Target, a DUF2785 domain-containing protein from Streptococcus: RELLFQQALDYLTIEDDWFGFDEKLGWIHTAAHGADFLLAASCHEQFPNDKTEEVWQAIVTCLKKQKQVFSAGEEIRLAQIPVYLLLNEKVTSQELTEWIKELDFPNQEPLDYFRWLNLQHFLSSLYFQLKSHQFLTEELRQAIEGRIETA

Starting minibinder: PLTLNEILDEFLDAGEAFLDAKREIDKNGYGPDDDSEEAIEARDAFDEARDAYKDPVDEFKDRIN

Backbone model:
Amino acid sequence: RELLFQQALDYLTIEDDWFGFDEKLGWIHTAAHGADFLLAASCHEQFPNDKTEEVWQAIVTCLKKQKQVFSAGEEIRLAQIPVYLLLNEKVTSQELTEWIKELDFPNQEPLDYFRWLNLQHFLSSLYFQLKSHQFLTEELRQAIEGRIETA
Amino acid sequence: PLTLNEILDEFLDAGEAFLDAKREIDKNGYGPDDDSEEAIEARDAFDEARDAYKDPVDEFKDRIN
């Protein structure tokens, strides 16, 4: 079980993501499956509480390593992780708020624009998922809205 | 009926199978243009692992929601 938890934590950081439609494999969105794998691990009753920081880092690493904008709702699946951690009382609303405030995405290369767009889509999905579960506190709302840029 | 943790266990097992199938394709470079028997078998295994993954995901979300 512990080995599976570690594999779930490592997937989003280590594996190369596949995108798009393949004539033989069909619709491909491997980051979405990696997000679901981490969701299952992190919500499991045996998942170590002291590994929550590694969950955050896996999400951030996945968002920061992208070379294109997500095309299959991968950002939605990634956003489910903090939502369900909050629903399962694995994290507090304040912990999630502080994490959002500390996100620091570089603007050093052209690919960083795609990562910034993915971050915008991730935060938008997180916002409405929290709202739909009635967990969008005033502090969370302000933290997320402070990061979402409108054109 | 499965418990929440039994659903999560199935979900984790499907995740591992998916990861293993993906790594086999990546390791050997079995791209979509590779029509060798080995490449076809690897992509079929990936497809099966991906399909096995879907039901545990939906079941978990239904239970937690």

Every structure and outcome here comes from prediction, and nothing has been measured.

## Candidate 1

Q: What does Leu8→Phe + Arg23→Lys do in the binder's first helix?

A: It is computed to be unfavorable, so the starting design remains the parent, the best so far. Leu8 sits against target Ala40, Cys43 and His44, while Arg23 forms a salt bridge with target Glu15. The candidate cannot be placed reliably. A ring may be too bulky at position 8, but either substitution could be responsible.

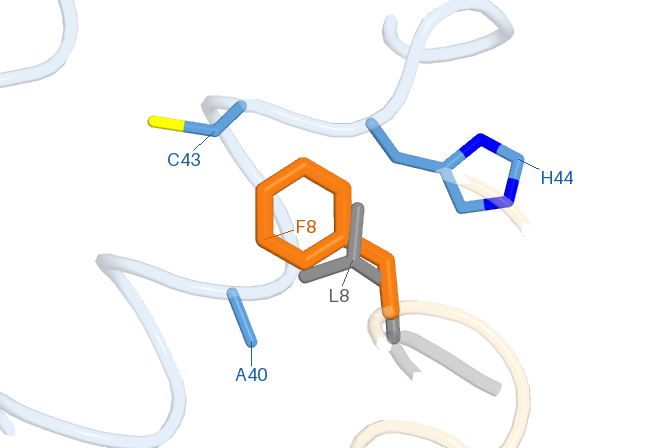
Leu8→Phe beside target Ala40, Cys43 and His44, with the old side chain gray, the new one orange and target residues blue. Throughout, dashed lines are the polar contacts of just the one model drawn; the text counts only contacts that most of the models share.

## Candidate 2

Q: How does Leu8→Asn + Phe18→Met, also in helix 1, fare?

A: The result is a predicted loss, with no dependable pose. Asparagine brings a polar amide to the leucine's place by target Ala40 and Cys43, and methionine removes a ring resting on target Thr30 and His33. Either could weaken the modelled packing.

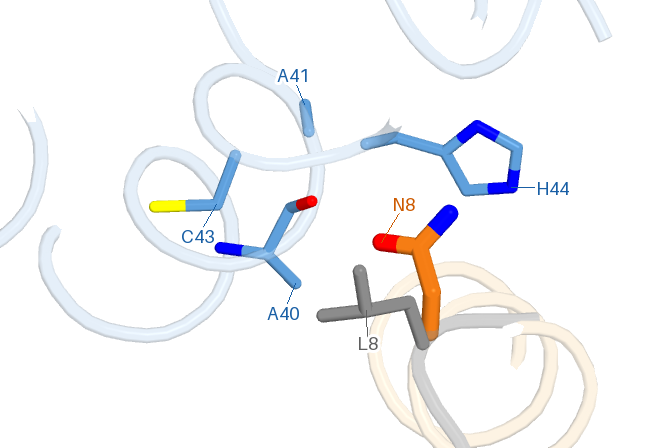
Leu8→Asn overlaid on the parent's pose, near target Ala40, Ala41, Cys43 and His44.

## Candidate 3

Q: What follows from Glu16→Ile + Ile25→Phe in helix 1?

A: This candidate is inferior by the score. In the parent, Glu16 touches target Leu4 and Ile25 touches target Trp18. Hydrophobic replacements seem compatible with such partners, but the new pose is too uncertain for contacts to explain the result.

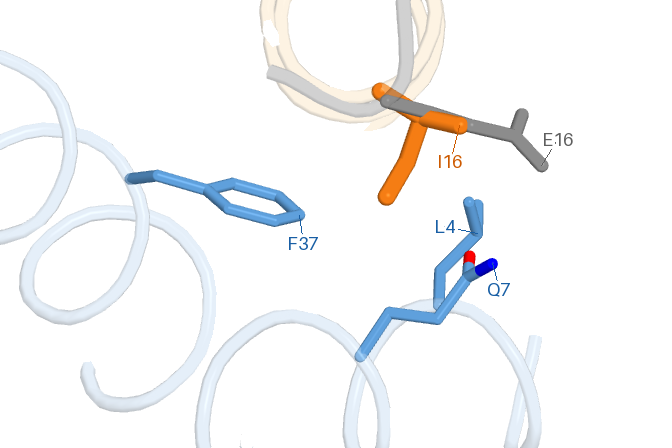
Glu16→Ile with target Leu4, Gln7 and Phe37.

## Candidate 4

Q: What about Glu16→Tyr + Arg43→Ser, one substitution in each helix?

A: The pair is computed to be unfavorable. Tyrosine puts a large ring at the position facing target Leu4. Serine removes a positive charge near target Lys24, but also the long chain lying against target Lys24 and Leu25. With no trustworthy placement, the cause stays open.

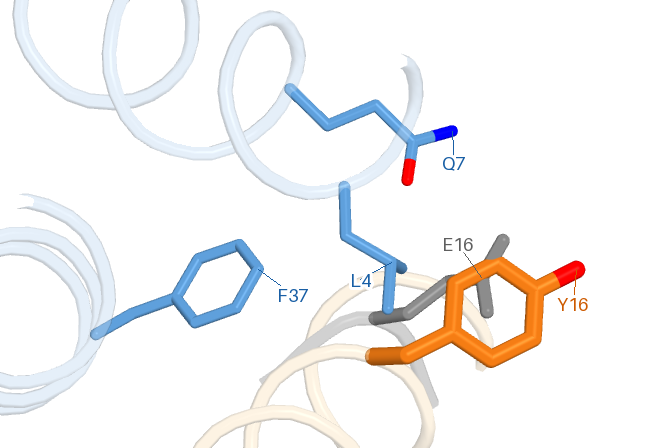
Glu16→Tyr near target Leu4, Gln7 and Phe37.

## Candidate 5

Q: How does Glu16→Asp + Phe60→His, in helices 1 and 2 respectively, compare with the parent?

A: It brings a predicted loss, and its position on the target is unresolved. Aspartate shortens the side chain that reaches target Leu4. Histidine is smaller and more polar than Phe60, so it may be a poorer partner for target Leu39 and Cys43, though the two effects cannot be separated.

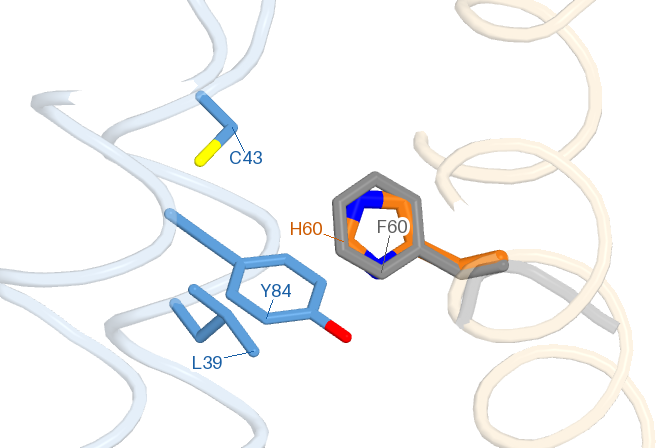
Phe60→His with target Leu39, Cys43 and Tyr84.

## Candidate 6

Q: What happens when Asp9→Asn + Tyr53→Arg alters the charge of both helices?

A: By the score, the candidate is inferior. Asp9 pairs with target Arg1 and hydrogen-bonds to target His44. Tyr53 lies against target His33, Asp36 and Phe37, hydrogen-bonding to the backbone at His33 and Phe37. No reliable pose emerges, plausibly because the negative charge, the aromatic ring or both are missed.

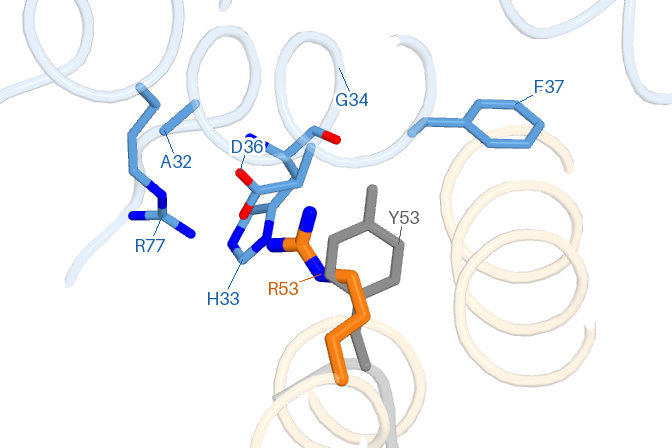
Tyr53→Arg overlaid on the parent's pose, among target residues including His33, Asp36, Phe37 and Arg77.

## Candidate 7

Q: What is the effect of Lys22→His + Tyr53→Phe, in helices 1 and 2?

A: The prediction is essentially unchanged, and the parent stays. His22 gives up lysine's salt bridge to target Glu15, backbone hydrogen bond to Asp16 and contact with Trp18, but hydrogen-bonds to target Tyr11. Phe53 keeps the ring's packing without tyrosine's hydrogen bonds. New contacts from binder Leu12 and Leu19 may help offset these losses.

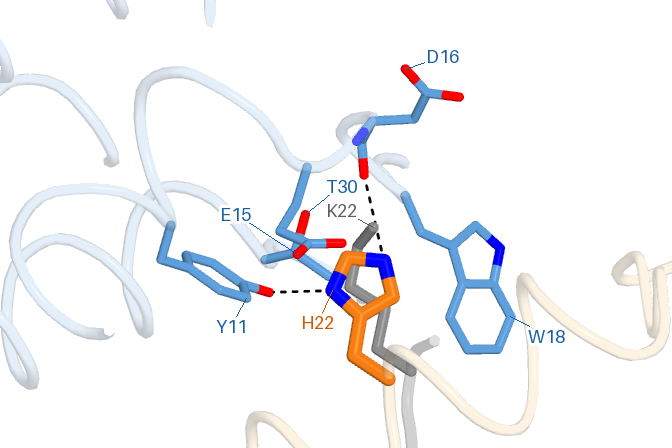
Lys22→His with target Tyr11, Glu15, Asp16, Trp18 and Thr30.

## Candidate 8

Q: How do the adjacent helix 1 substitutions Lys22→Gln + Arg23→Tyr turn out?

A: Together they give a predicted loss. Both original residues form salt bridges with target Glu15, and both replacements are neutral. Removing positive charge beside this acidic stretch is a likely cause, although the candidate has no firm pose to confirm it.

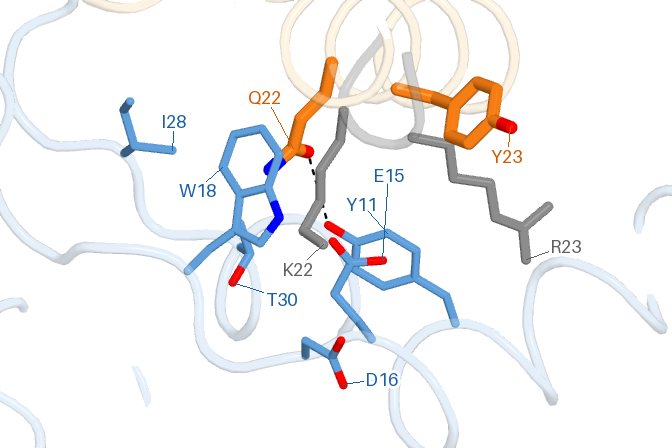
Lys22→Gln + Arg23→Tyr near target residues including Tyr11, Glu15, Asp16 and Trp18.

## Candidate 9

Q: What does Arg43→Leu do by itself in helix 2?

A: It is computed to be about neutral and is not kept. Leucine retains contact with target Leu25 and removes the like-charge encounter with target Lys24. However, binder Asp35 loses its salt bridge to that lysine, while binder Ile64 gains contact with target Leu87. These changes may roughly cancel.

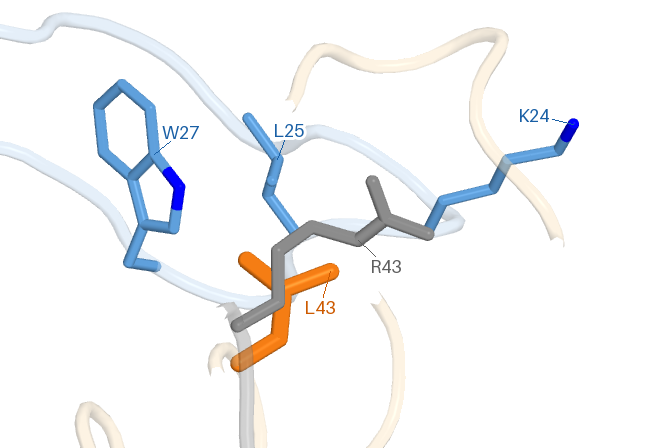
Arg43→Leu beside target Lys24, Leu25 and Trp27.

## Candidate 10

Q: Where does Leu8→Ile + Lys61→His, early in helix 1 and late in helix 2, lead?

A: It yields a predicted gain and becomes the parent. Ile8 keeps leucine's target partners, Ala40, Cys43 and His44. Lys61 hydrogen-bonds to target Gln80 but lies near the positive target Arg77, whereas the largely neutral His61 hydrogen-bonds to target Asp36. Binder Glu16 also gains a hydrogen bond to target Gln7. Reduced repulsion may contribute, but neither substitution is tested alone.

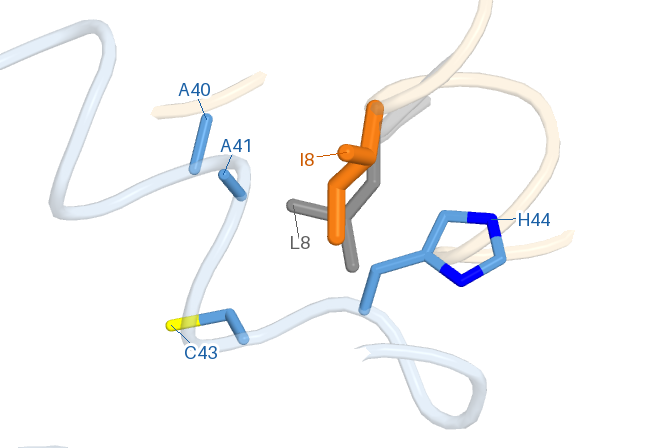
Leu8→Ile with target Ala40, Ala41, Cys43 and His44.

## Candidate 11

Q: What comes of Arg23→Gly in helix 1?

A: The substitution is computed to be unfavorable and is dropped. Arginine's salt bridge to target Glu15 disappears, and glycine makes no consistent contact. Neighboring Lys22 also loses its hold on target Glu15, Asp16 and Thr30. Glycine's flexibility may loosen this part of the helix, compounding the lost charge.

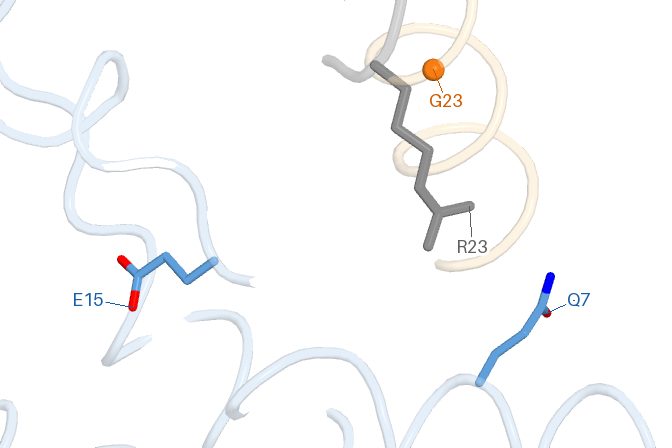
Arg23→Gly near target Gln7 and Glu15.

## Candidate 12

Q: How does the design respond to Asp9→Glu in helix 1?

A: It is superior by the score, and Glu9 is carried forward. The salt bridge to target Arg1 and hydrogen bond to target His44 persist, and the longer side chain now also rests against that histidine. Extra reach probably improves the fit, even though binder residues 16, 22 and 23 shed some contacts.

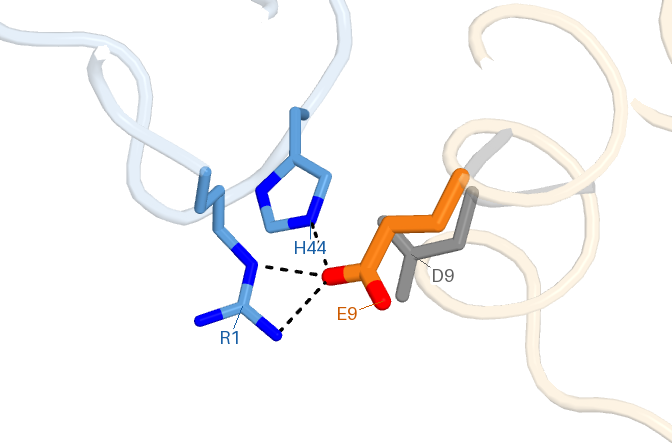
Asp9→Glu with target Arg1 and His44.

## Candidate 13

Q: What does Tyr53→Phe do alone in helix 2?

A: It causes a large predicted loss, so tyrosine stays. The ring still touches target His33 but lacks the hydroxyl that hydrogen-bonds to it, and new contacts along helix 1 do not compensate. The hydroxyl appears valuable in this parent. Candidate 7 tolerates its removal in an earlier parent and alongside Lys22→His, so the cost seems to depend on context.

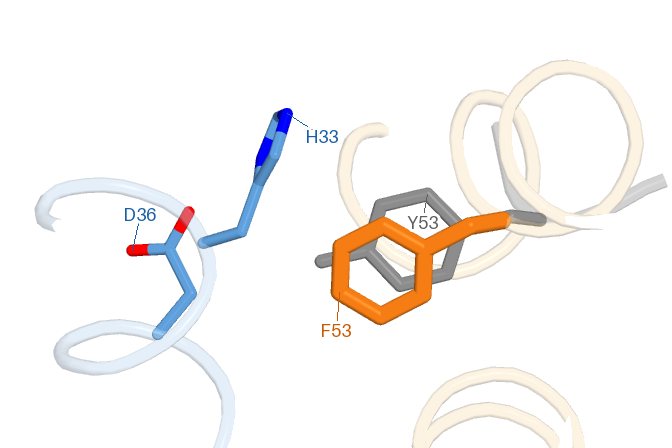
Tyr53→Phe beside target His33 and Asp36.

## Candidate 14

Q: How does Phe60→Leu fare in helix 2?

A: It is far inferior by the score and is discarded. The parent's Phe60 covers target Leu39 and Ala40, while the leucine version finds no reliable placement. Since leucine is also hydrophobic, the ring's size and flat shape probably matter, which fits the loss seen with histidine in candidate 5.

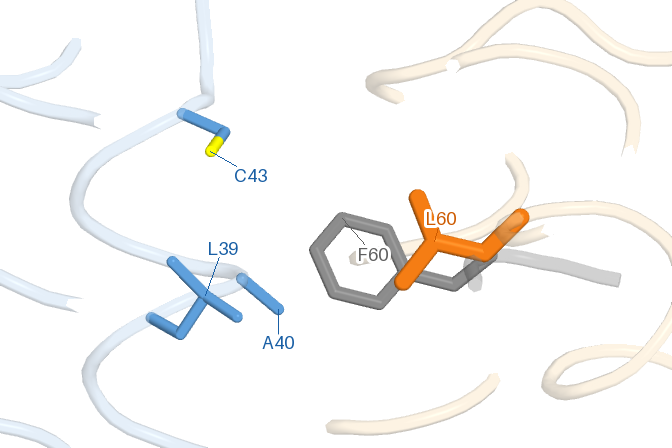
Phe60→Leu overlaid on the parent's pose, with target Leu39, Ala40 and Cys43.

## Candidate 15

Q: What results from Phe11→Val + Glu16→Ser in helix 1?

A: A large predicted gain makes this the new parent. Phe11 contacts target Asp36, Phe37 and Ala40, of which Val11 keeps only Ala40. Ser16 hydrogen-bonds to target Gln7, which Glu16 merely grazes. Binder Leu12 regains target Ala40, and Lys22 and Arg23 recover contacts with target Asp16 and Glu15, although Tyr53 loses a hydrogen bond to target His33. Smaller side chains may let the helix seat better, but the credit belongs to the pair.

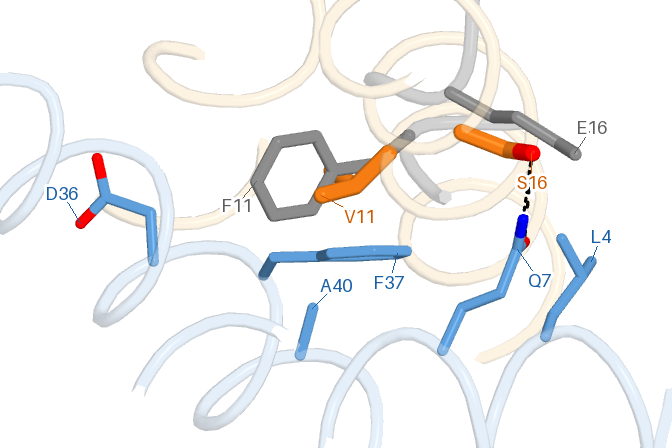
Phe11→Val + Glu16→Ser with target Leu4, Gln7, Asp36, Phe37 and Ala40.

## Candidate 16

Q: What does Phe18→Leu + Arg50→Glu do across helices 1 and 2?

A: The pair is computed to be favorable and is kept. Leu18 preserves the contact with target His33. Arg50's hydrogen bond to the backbone of target Leu25 gives way to Glu50 touching and hydrogen-bonding to target His33. Binder Lys22 moves its salt bridge from target Glu15 to Asp16, leaving target Trp18 and the Asp16 backbone. Fuller engagement of the histidine may explain the gain, though the substitutions are not isolated.

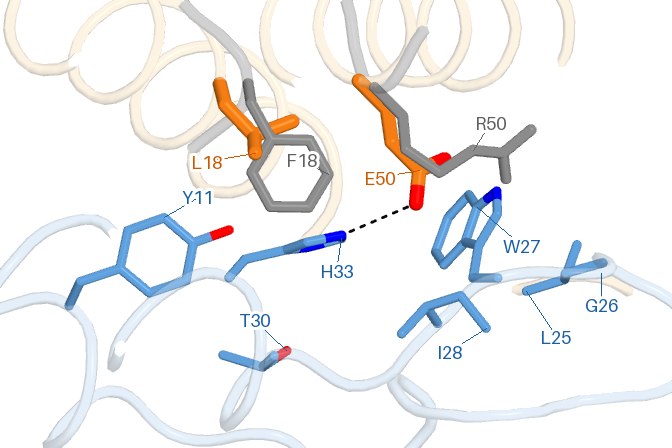
Phe18→Leu + Arg50→Glu among target residues including Leu25, Trp27, Thr30 and His33.

## The resulting design

Candidate 16 is the best overall, far superior to the start by the score and with a confidently predicted interface. It carries Leu8→Ile + Asp9→Glu + Phe11→Val + Glu16→Ser + Phe18→Leu + Arg50→Glu + Lys61→His.

Final sequence: PLTLNEIIEEVLDAGSALLDAKREIDKNGYGPDDDSEEAIEARDAFDEAEDAYKDPVDEFHDRIN

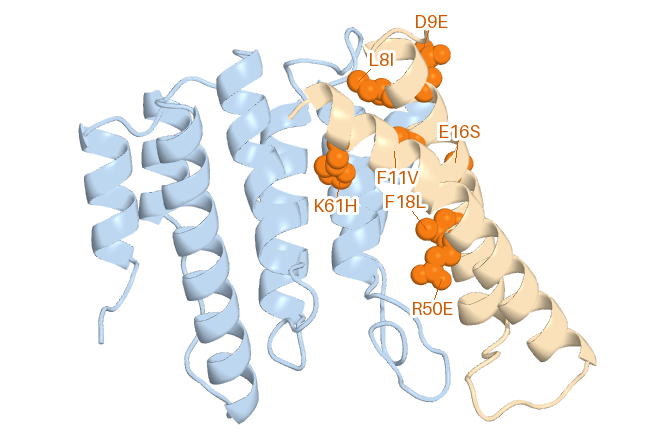
The whole final complex, with the target pale blue, the binder pale orange and side chains that differ from the start as orange spheres.

## What this target wants

The predictions favor hydrophobic cover for the target helix around Phe37, Leu39, Ala40 and Cys43, supplied by binder Ile8, Val11, Leu12 and Phe60. Aliphatic side chains suit the helix 1 positions, while position 60 prefers a full phenyl ring. Around target His33, they favor binder Leu18 for packing, with Glu50 and Tyr53 adding hydrogen bonds. In the final model, that tyrosine bonds to the target backbone at His33 and Phe37.

Among polar contacts, the predictions favor glutamate at binder position 9 for target Arg1 and His44. They also favor positive side chains at 22 and 23, which end up paired with target Asp16 and Asp10. Small, polar Ser16 by target Gln7 and His61 by target Asp36 and Gln80 fit as well, though these, like the replacements at 8, 11, 18 and 50, are supported only in pairs.

The clearest things to avoid are leucine at binder position 60, glycine at 23 and, at least with Lys22 present, phenylalanine at 53. Phenylalanine or asparagine at 8 and bulky hydrophobic residues at 16 also accompany predicted losses, but always with a second substitution that could be the cause.